Target, a bacterial protein containing a fimbrial-type adhesion domain: MKKLVKAALATAMVMGFSSYANAVGSNTGTVNFIGTIEDSPCSIVVGDEHQTVNLGHIGTGSLTGGKSSTAVPFKIRMEHCVFTTETKMSTVFSAAGNESTANPGNLALMGASGEMNGASIVIGTSKGAALKLGTASETKLQMDGNTPAKGLPNQEVDFSAWVKGDATGTIDIGEFNSQVNFQISYL

Starting design, a 93-residue minibinder: NEAIIKFLQSVAAMEPNPEDSVEEHNEWTEAQTKLFAARAKKAGLSKAEFRQYAALFQQVILQQFQKYVEAFRELKRERERRASGGKGGSKNN

Computed backbone of the complex, before any changes:
Amino acid sequence: MKKLVKAALATAMVMGFSSYANAVGSNTGTVNFIGTIEDSPCSIVVGDEHQTVNLGHIGTGSLTGGKSSTAVPFKIRMEHCVFTTETKMSTVFSAAGNESTANPGNLALMGASGEMNGASIVIGTSKGAALKLGTASETKLQMDGNTPAKGLPNQEVDFSAWVKGDATGTIDIGEFNSQVNFQISYL
Amino acid sequence: NEAIIKFLQSVAAMEPNPEDSVEEHNEWTEAQTKLFAARAKKAGLSKAEFRQYAALFQQVILQQFQKYVEAFRELKRERERRASGGKGGSKNN
């Protein structure tokens, strides 16, 4: 008697689930949410975590003899910062696998056939001073008026990028890309 | 290439000096970059090989900067503890 009742209840539950599944209407879907919580005083503005900086169309004549293209500015913004004793930021740019072979510390121009000859990408300060990959650029925090003063909730670091031609040799022509990773430390 | 790997291991094993300025640490980084480039040239690396070893070198350089930052933070904490203890010590005079 108990075994027959258990079998009947199991059958009814399976049939009941089928009814609920069939009630799902049209115009339904899923929104996926992704993100990372990290041990940092700041959050990077979402649009600034992954940027594309267009260096434009550059004539070889503007690079010949070690000349540089126009510096293109870019920034990395931080928001919702909460500081205690920090007074400065250090930004380090690093490249995984696309460092220039001819110009160590610069980024390679990566064309259709690999590294392009005769030029490289330079990352610099907002004032146009060149930064080598792996070196740190210091920026002072914007501070509040408290005693002791603390960093404001919004911060930014300002940089530029350009193409620099080699002093001699042939400059390859074509579309290029490259990429760089950044890390910001608060000190 | 064993020579380049040994060089990378030697760079990874160095202890950064937290009393260095960021500029002084950058000078050390640039010196290591020159040594890496010289070793890569001596080894006659293909472009593909250079990219692989350069990626490892950049990872080591980033790790060394992270070590420098942490050592700087610890030194700052230690100086703050000594300043507090120094004030307490003056009270006995």

The binder's second and third helices lie against target strands bearing Ser90, Val92, Glu138 and Gln183 to Leu187, and loops bearing Thr85, Gly97 to Pro104, Glu115 and Gly134 to Ala136. All structures and binding outcomes here come from computation, not measurement. Each mutant alters the best binder so far, the working design, and is compared with it.

## Mutant 1

Q: Binder Arg51 touches target Gly97 and Met110 and forms a salt bridge with Glu115; binder Ile61 rests on target Gly134. Would Arg51 to His with Ile61 to Thr strengthen the grip?

A: No, the predicted grip is far weaker. No reliable pose emerges. Losing the salt bridge may matter, but either mutation could be responsible.

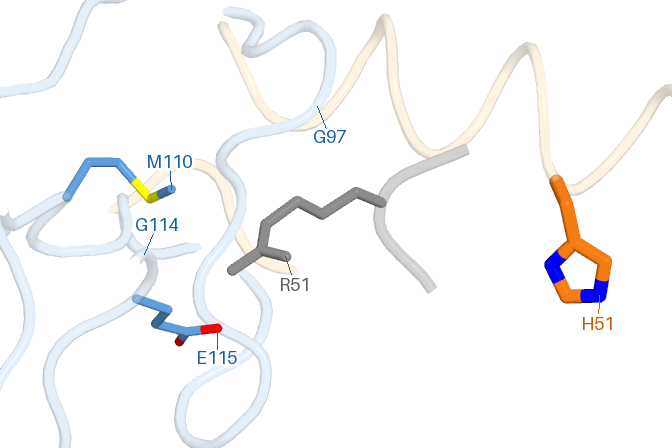
Arg51 to His, overlaid on the earlier pose near Gly97, Met110 and Glu115, with the old side chain gray, the new orange and target residues blue. The close-ups each come from a single predicted structure, whose polar contacts are dashed; only those that persist from model to model count as bonds in the text.

## Mutant 2

Q: Binder Phe72 lies against target Leu187. What do you predict for Phe72 to Lys?

A: Probably stronger engagement, and this becomes the working design. Lysine still meets Leu187, and binder Phe50 gains contact with target Glu99. Perhaps lysine's carbon chain covers the leucine while its charged tip suits water better than a ring does.

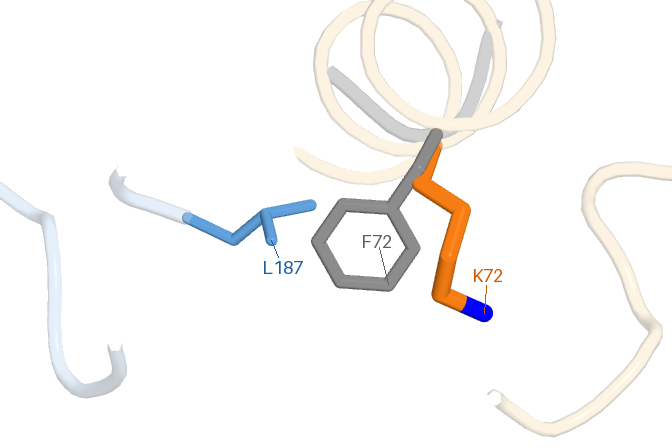
Phe72 to Lys beside target Leu187.

## Mutant 3

Q: Binder Asn26 touches target Thr135 and hydrogen-bonds to the Ala136 backbone; binder Lys47 hydrogen-bonds to target Asn117. Does Asn26 to Trp with Lys47 to Ser compromise binding?

A: Yes, predicted binding suffers badly. The model cannot place the binder with confidence. Tryptophan may crowd the loop, or serine may fall short of Asn117.

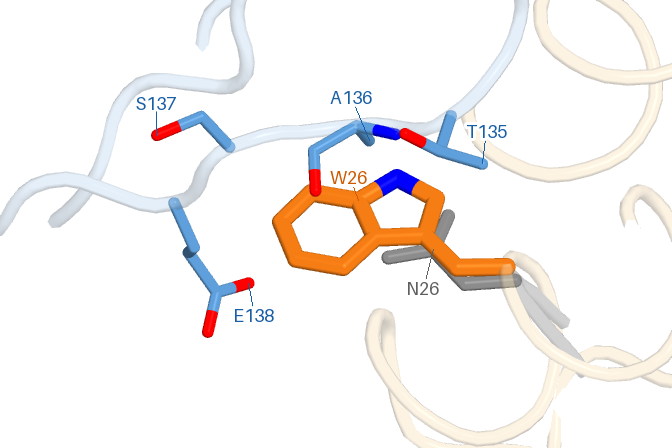
Asn26 to Trp, overlaid on the earlier pose near target Thr135 and Ala136.

## Mutant 4

Q: Binder Arg51 meets target Met110 and Glu115, while binder Arg73 hydrogen-bonds to the backbone of target Tyr186. Would Arg51 to Ser with Arg73 to Ser tighten the hold?

A: No, the modelled hold is much weaker. Ser51 hydrogen-bonds to the Gly97 backbone, but the salt bridge is gone, and Ser73 finds no lasting partner. Both sites may need a longer reach.

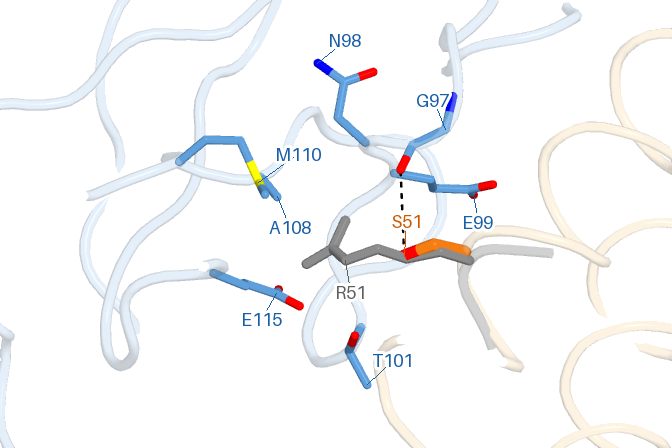
Arg51 to Ser near target Gly97, Met110 and Glu115.

## Mutant 5

Q: Binder Leu62 sits against target Gln183. What follows from Leu62 to Gly?

A: Probably weaker engagement. The Gln183 contact disappears. Glycine likely leaves a gap and may also loosen the helix.

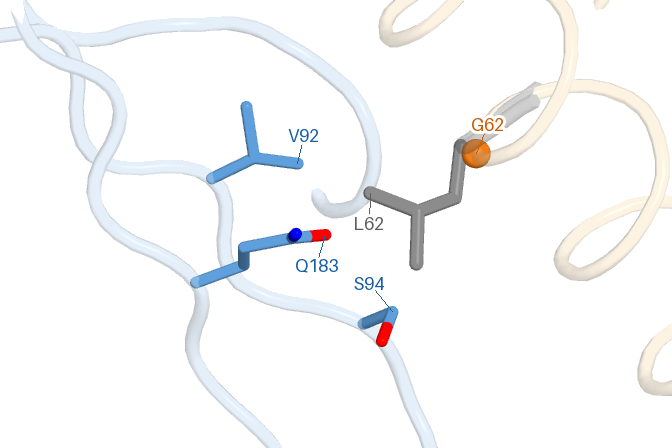
Leu62 to Gly near target Val92 and Gln183.

## Mutant 6

Q: Binder Phe65 covers target Ser90, Val92 and Ala136. Does Phe65 to Tyr compromise binding?

A: No, it roughly matches the working design in prediction, and is not adopted. Tyrosine keeps Val92 and Ala136 and hydrogen-bonds to Ser90. Binder Gln58 gains a hydrogen bond to target Glu99, but Leu62 leaves Gln183, so gains and losses may cancel.

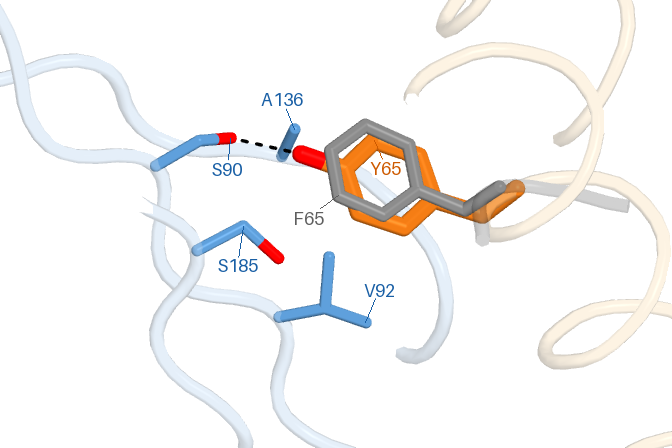
Phe65 to Tyr among target Ser90, Val92 and Ala136.

## Mutant 7

Q: Binder Asn26 and Ile61 meet the target loop from Gly134 to Ala136. Would Asn26 to Thr with Ile61 to Tyr strengthen the grip?

A: No, the computed grip is far weaker, with no trustworthy pose. Threonine may miss the backbone hydrogen bond, or tyrosine may be too bulky; the pair cannot tell us which.

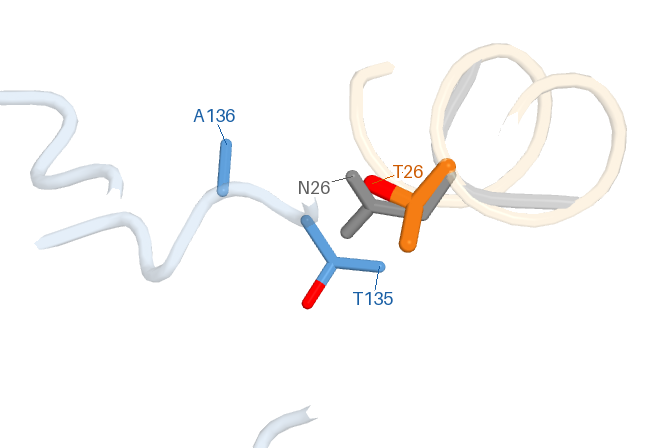
Asn26 to Thr, overlaid on the earlier pose near target Thr135 and Ala136.

## Mutant 8

Q: Binder Ile61 rests on target Gly134. What do you expect from Ile61 to Leu alone?

A: Probably no change in engagement, and isoleucine stays. Leucine only grazes Gly134, suggesting that a similarly sized hydrophobic residue can manage without close contact there.

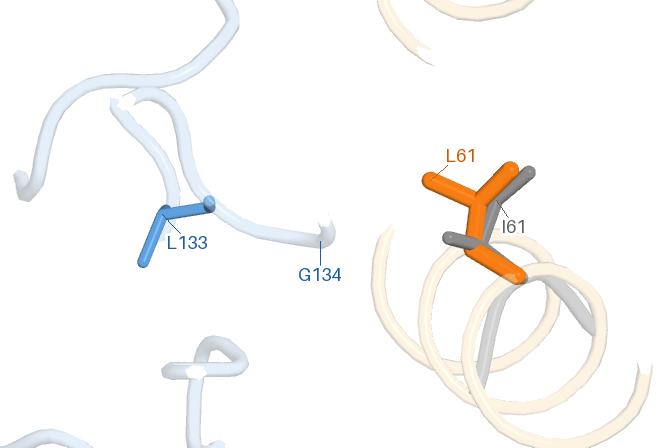
Ile61 to Leu beside target Leu133 and Gly134.

## Mutant 9

Q: Binder Arg51 touches target Met110 and pairs with Glu115. Does Arg51 to Leu compromise binding?

A: Yes, severely, by prediction. Leucine contacts target Thr101 instead, and binder Phe50 and Leu62 lose Glu99 and Gln183. This single mutation isolates position 51, where arginine's charge and reach seem important, consistent with the histidine and serine mutants.

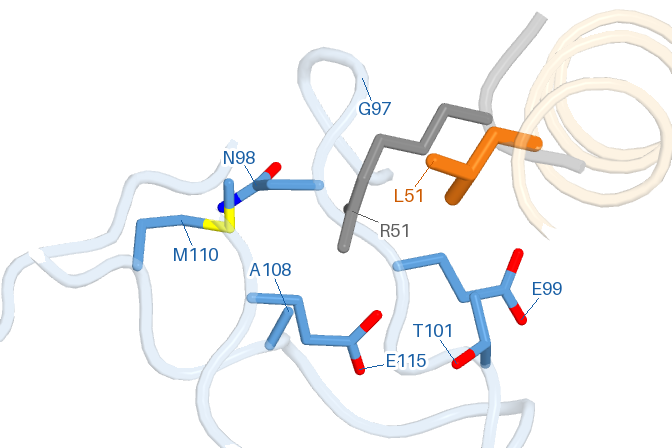
Arg51 to Leu near target Thr101, Met110 and Glu115.

## Mutant 10

Q: Binder Val22 nestles against target Ala136 and Glu138. Would Val22 to Tyr improve the hold?

A: No, the predicted hold weakens sharply. Tyrosine keeps both partners, but binder Leu62 loses Gln183 and Phe65 loses Ser90. The large ring may nudge the third helix out of place.

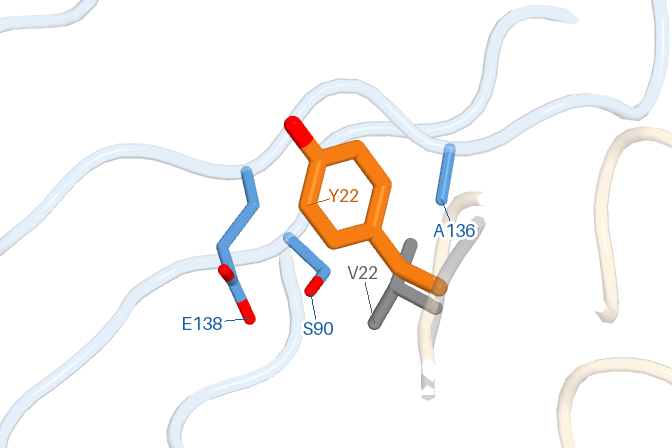
Val22 to Tyr near target Ser90, Ala136 and Glu138.

## Mutant 11

Q: Binder Phe65 covers target Ser90, Val92 and Ala136, and binder Lys72 meets target Leu187. What do you predict for Phe65 to Met with Lys72 to Asn?

A: Probably much weaker engagement. Methionine trades Ser90 for Thr135, asparagine misses Leu187, and binder Leu62, Val69 and Lys76 each lose an interaction. Either mutation may unseat the third helix.

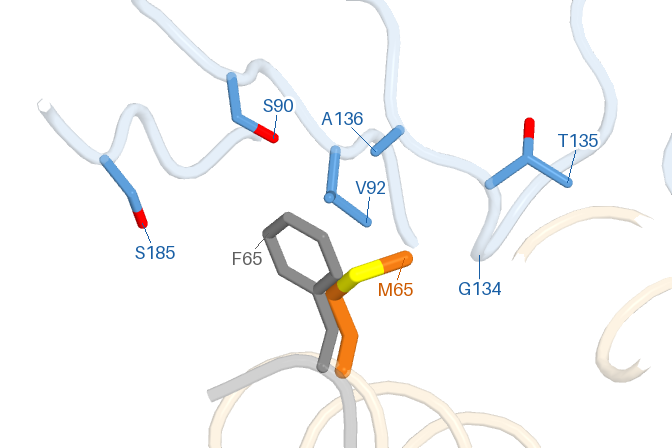
Phe65 to Met near target Ser90, Val92, Thr135 and Ala136.

## Mutant 12

Q: Binder Lys76 hydrogen-bonds to the backbone of target Thr85, a residue that binder Glu80 just brushes. Does Lys76 to Gln with Glu80 to Asp compromise binding?

A: Yes, modelled binding declines. Neither replacement stays in touch with the target, plausibly because both are shorter. Binder Glu23 also approaches target Glu138, a potentially repulsive pairing.

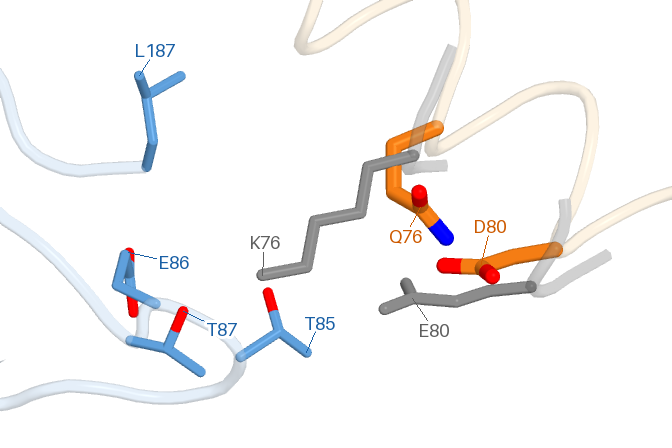
Lys76 to Gln and Glu80 to Asp near target Thr85 and Glu86.

## Mutant 13

Q: Binder Ala55 skims target Gly97, and binder Lys72 lies on target Leu187. Would Ala55 to Gly with Lys72 to His strengthen the grip?

A: No, the predicted grip weakens. Histidine keeps Leu187, but glycine has no stable contact, and binder Val22, Thr29 and Ala37 each lose one. Glycine may soften the helix, though histidine could share the blame.

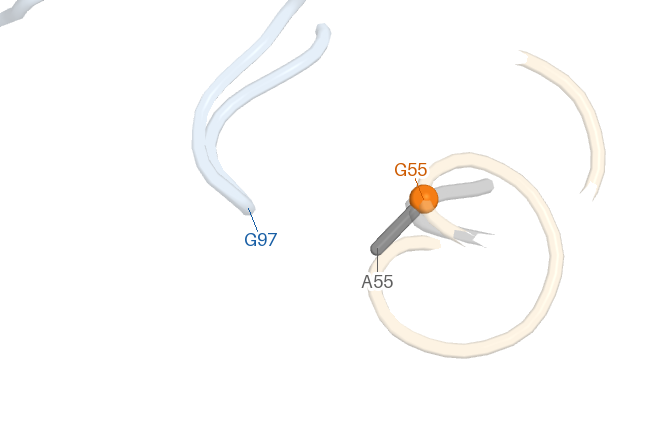
Ala55 to Gly beside target Gly97.

## Mutant 14

Q: Binder Phe65 covers target Ser90, Val92 and Ala136, while binder Glu80 hardly reaches target Thr85. What follows from Phe65 to His with Glu80 to Leu?

A: Probably stronger engagement, and both mutations join the working design. Histidine hydrogen-bonds to Ser90 and keeps Val92, while leucine settles on Thr85. Neither earns sole credit: tyrosine also bonded to Ser90 without a net gain.

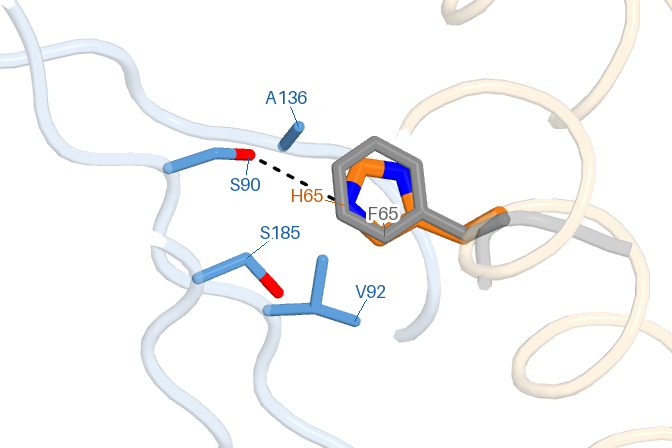
Phe65 to His near target Ser90 and Val92.

## Mutant 15

Q: Binder Thr29 touches target Gly134 and Thr135; binder Leu56 has no regular target partner. Does Thr29 to Val with Leu56 to Gln compromise binding?

A: No, it is a predicted improvement, and both are carried forward. Their partners are unchanged, so contacts do not explain it. Valine may suit a covered spot, or glutamine an exposed one.

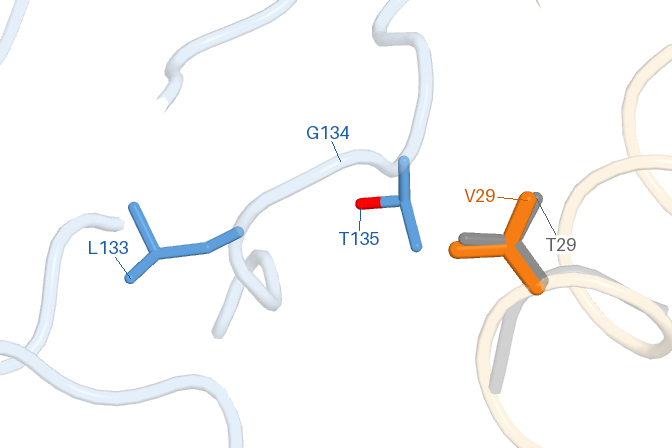
Thr29 to Val beside target Gly134 and Thr135.

## Mutant 16

Q: Binder Arg73 hydrogen-bonds to the backbone of target Tyr186. Would Arg73 to Asp tighten the hold?

A: No, the computed hold weakens. Aspartate loses the contact, and binder Lys72 slips off Leu187. Like serine earlier, it is probably too short, and it cannot donate a hydrogen bond to a backbone carbonyl.

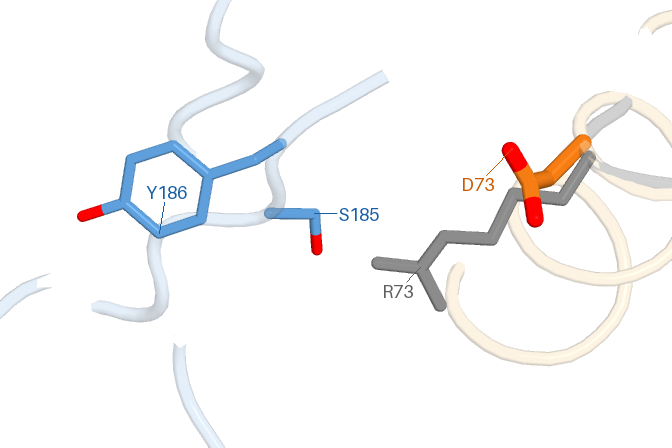
Arg73 to Asp near target Ser185 and Tyr186.

## Mutant 17

Q: Binder Val69 fits against target Ser185 and Leu187. What do you predict for Val69 to Trp?

A: Probably weaker engagement. Tryptophan keeps both and adds Ser90, and new contacts form elsewhere, but binder His65 loses its Ser90 hydrogen bond. The ring may intrude on its neighbour, so more contact need not mean a better fit.

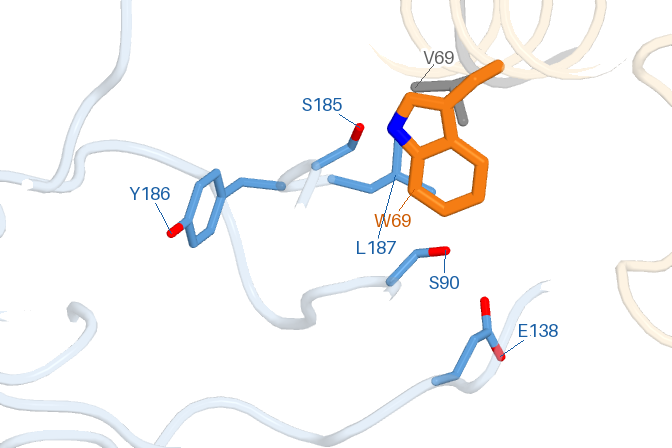
Val69 to Trp near target Ser90, Ser185 and Leu187.

## What the target wants

The overall best is mutant 15, predicted to bind far better than the start, with a confidently modelled interface. It carries Thr29 to Val, Leu56 to Gln, Phe65 to His, Phe72 to Lys and Glu80 to Leu.

Final design: NEAIIKFLQSVAAMEPNPEDSVEEHNEWVEAQTKLFAARAKKAGLSKAEFRQYAAQFQQVILQQHQKYVEAKRELKRERLRRASGGKGGSKNN

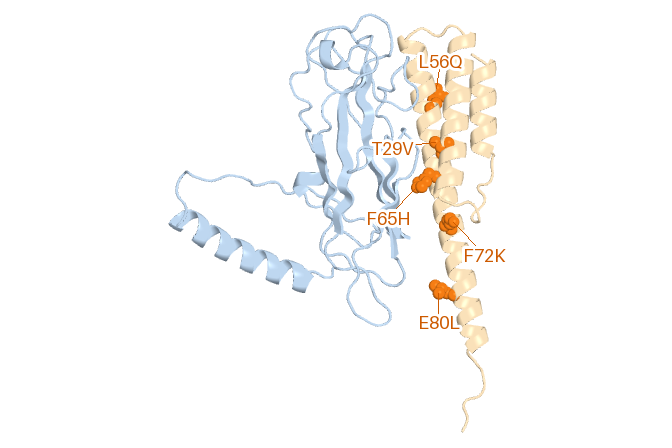
The final complex, target pale blue and binder pale orange, with side chains that differ from the start as orange spheres.

The predictions favor long, positively charged binder side chains at several points: above all Arg51 facing target Glu115, then Arg73 at the Tyr186 backbone, Lys72 along Leu187 and, less certainly, Lys76 at Thr85. They also favor modest hydrophobic residues: Val22 at Ala136, Ile or Leu at 61 near Gly134, Leu62 at Gln183 and Val69 at Ser185 and Leu187.

Support from paired mutations alone is less specific, but it points to keeping binder Asn26 against the target's Ala136 backbone and Lys47 at Asn117, and to combining His65 at Ser90 with Leu80 at Thr85, and Val29 at Thr135 with Gln56. The predictions argue against bulky rings at binder positions 22 and 69, glycine at 62, and shortening the side chains that reach Glu115 or the target's backbone.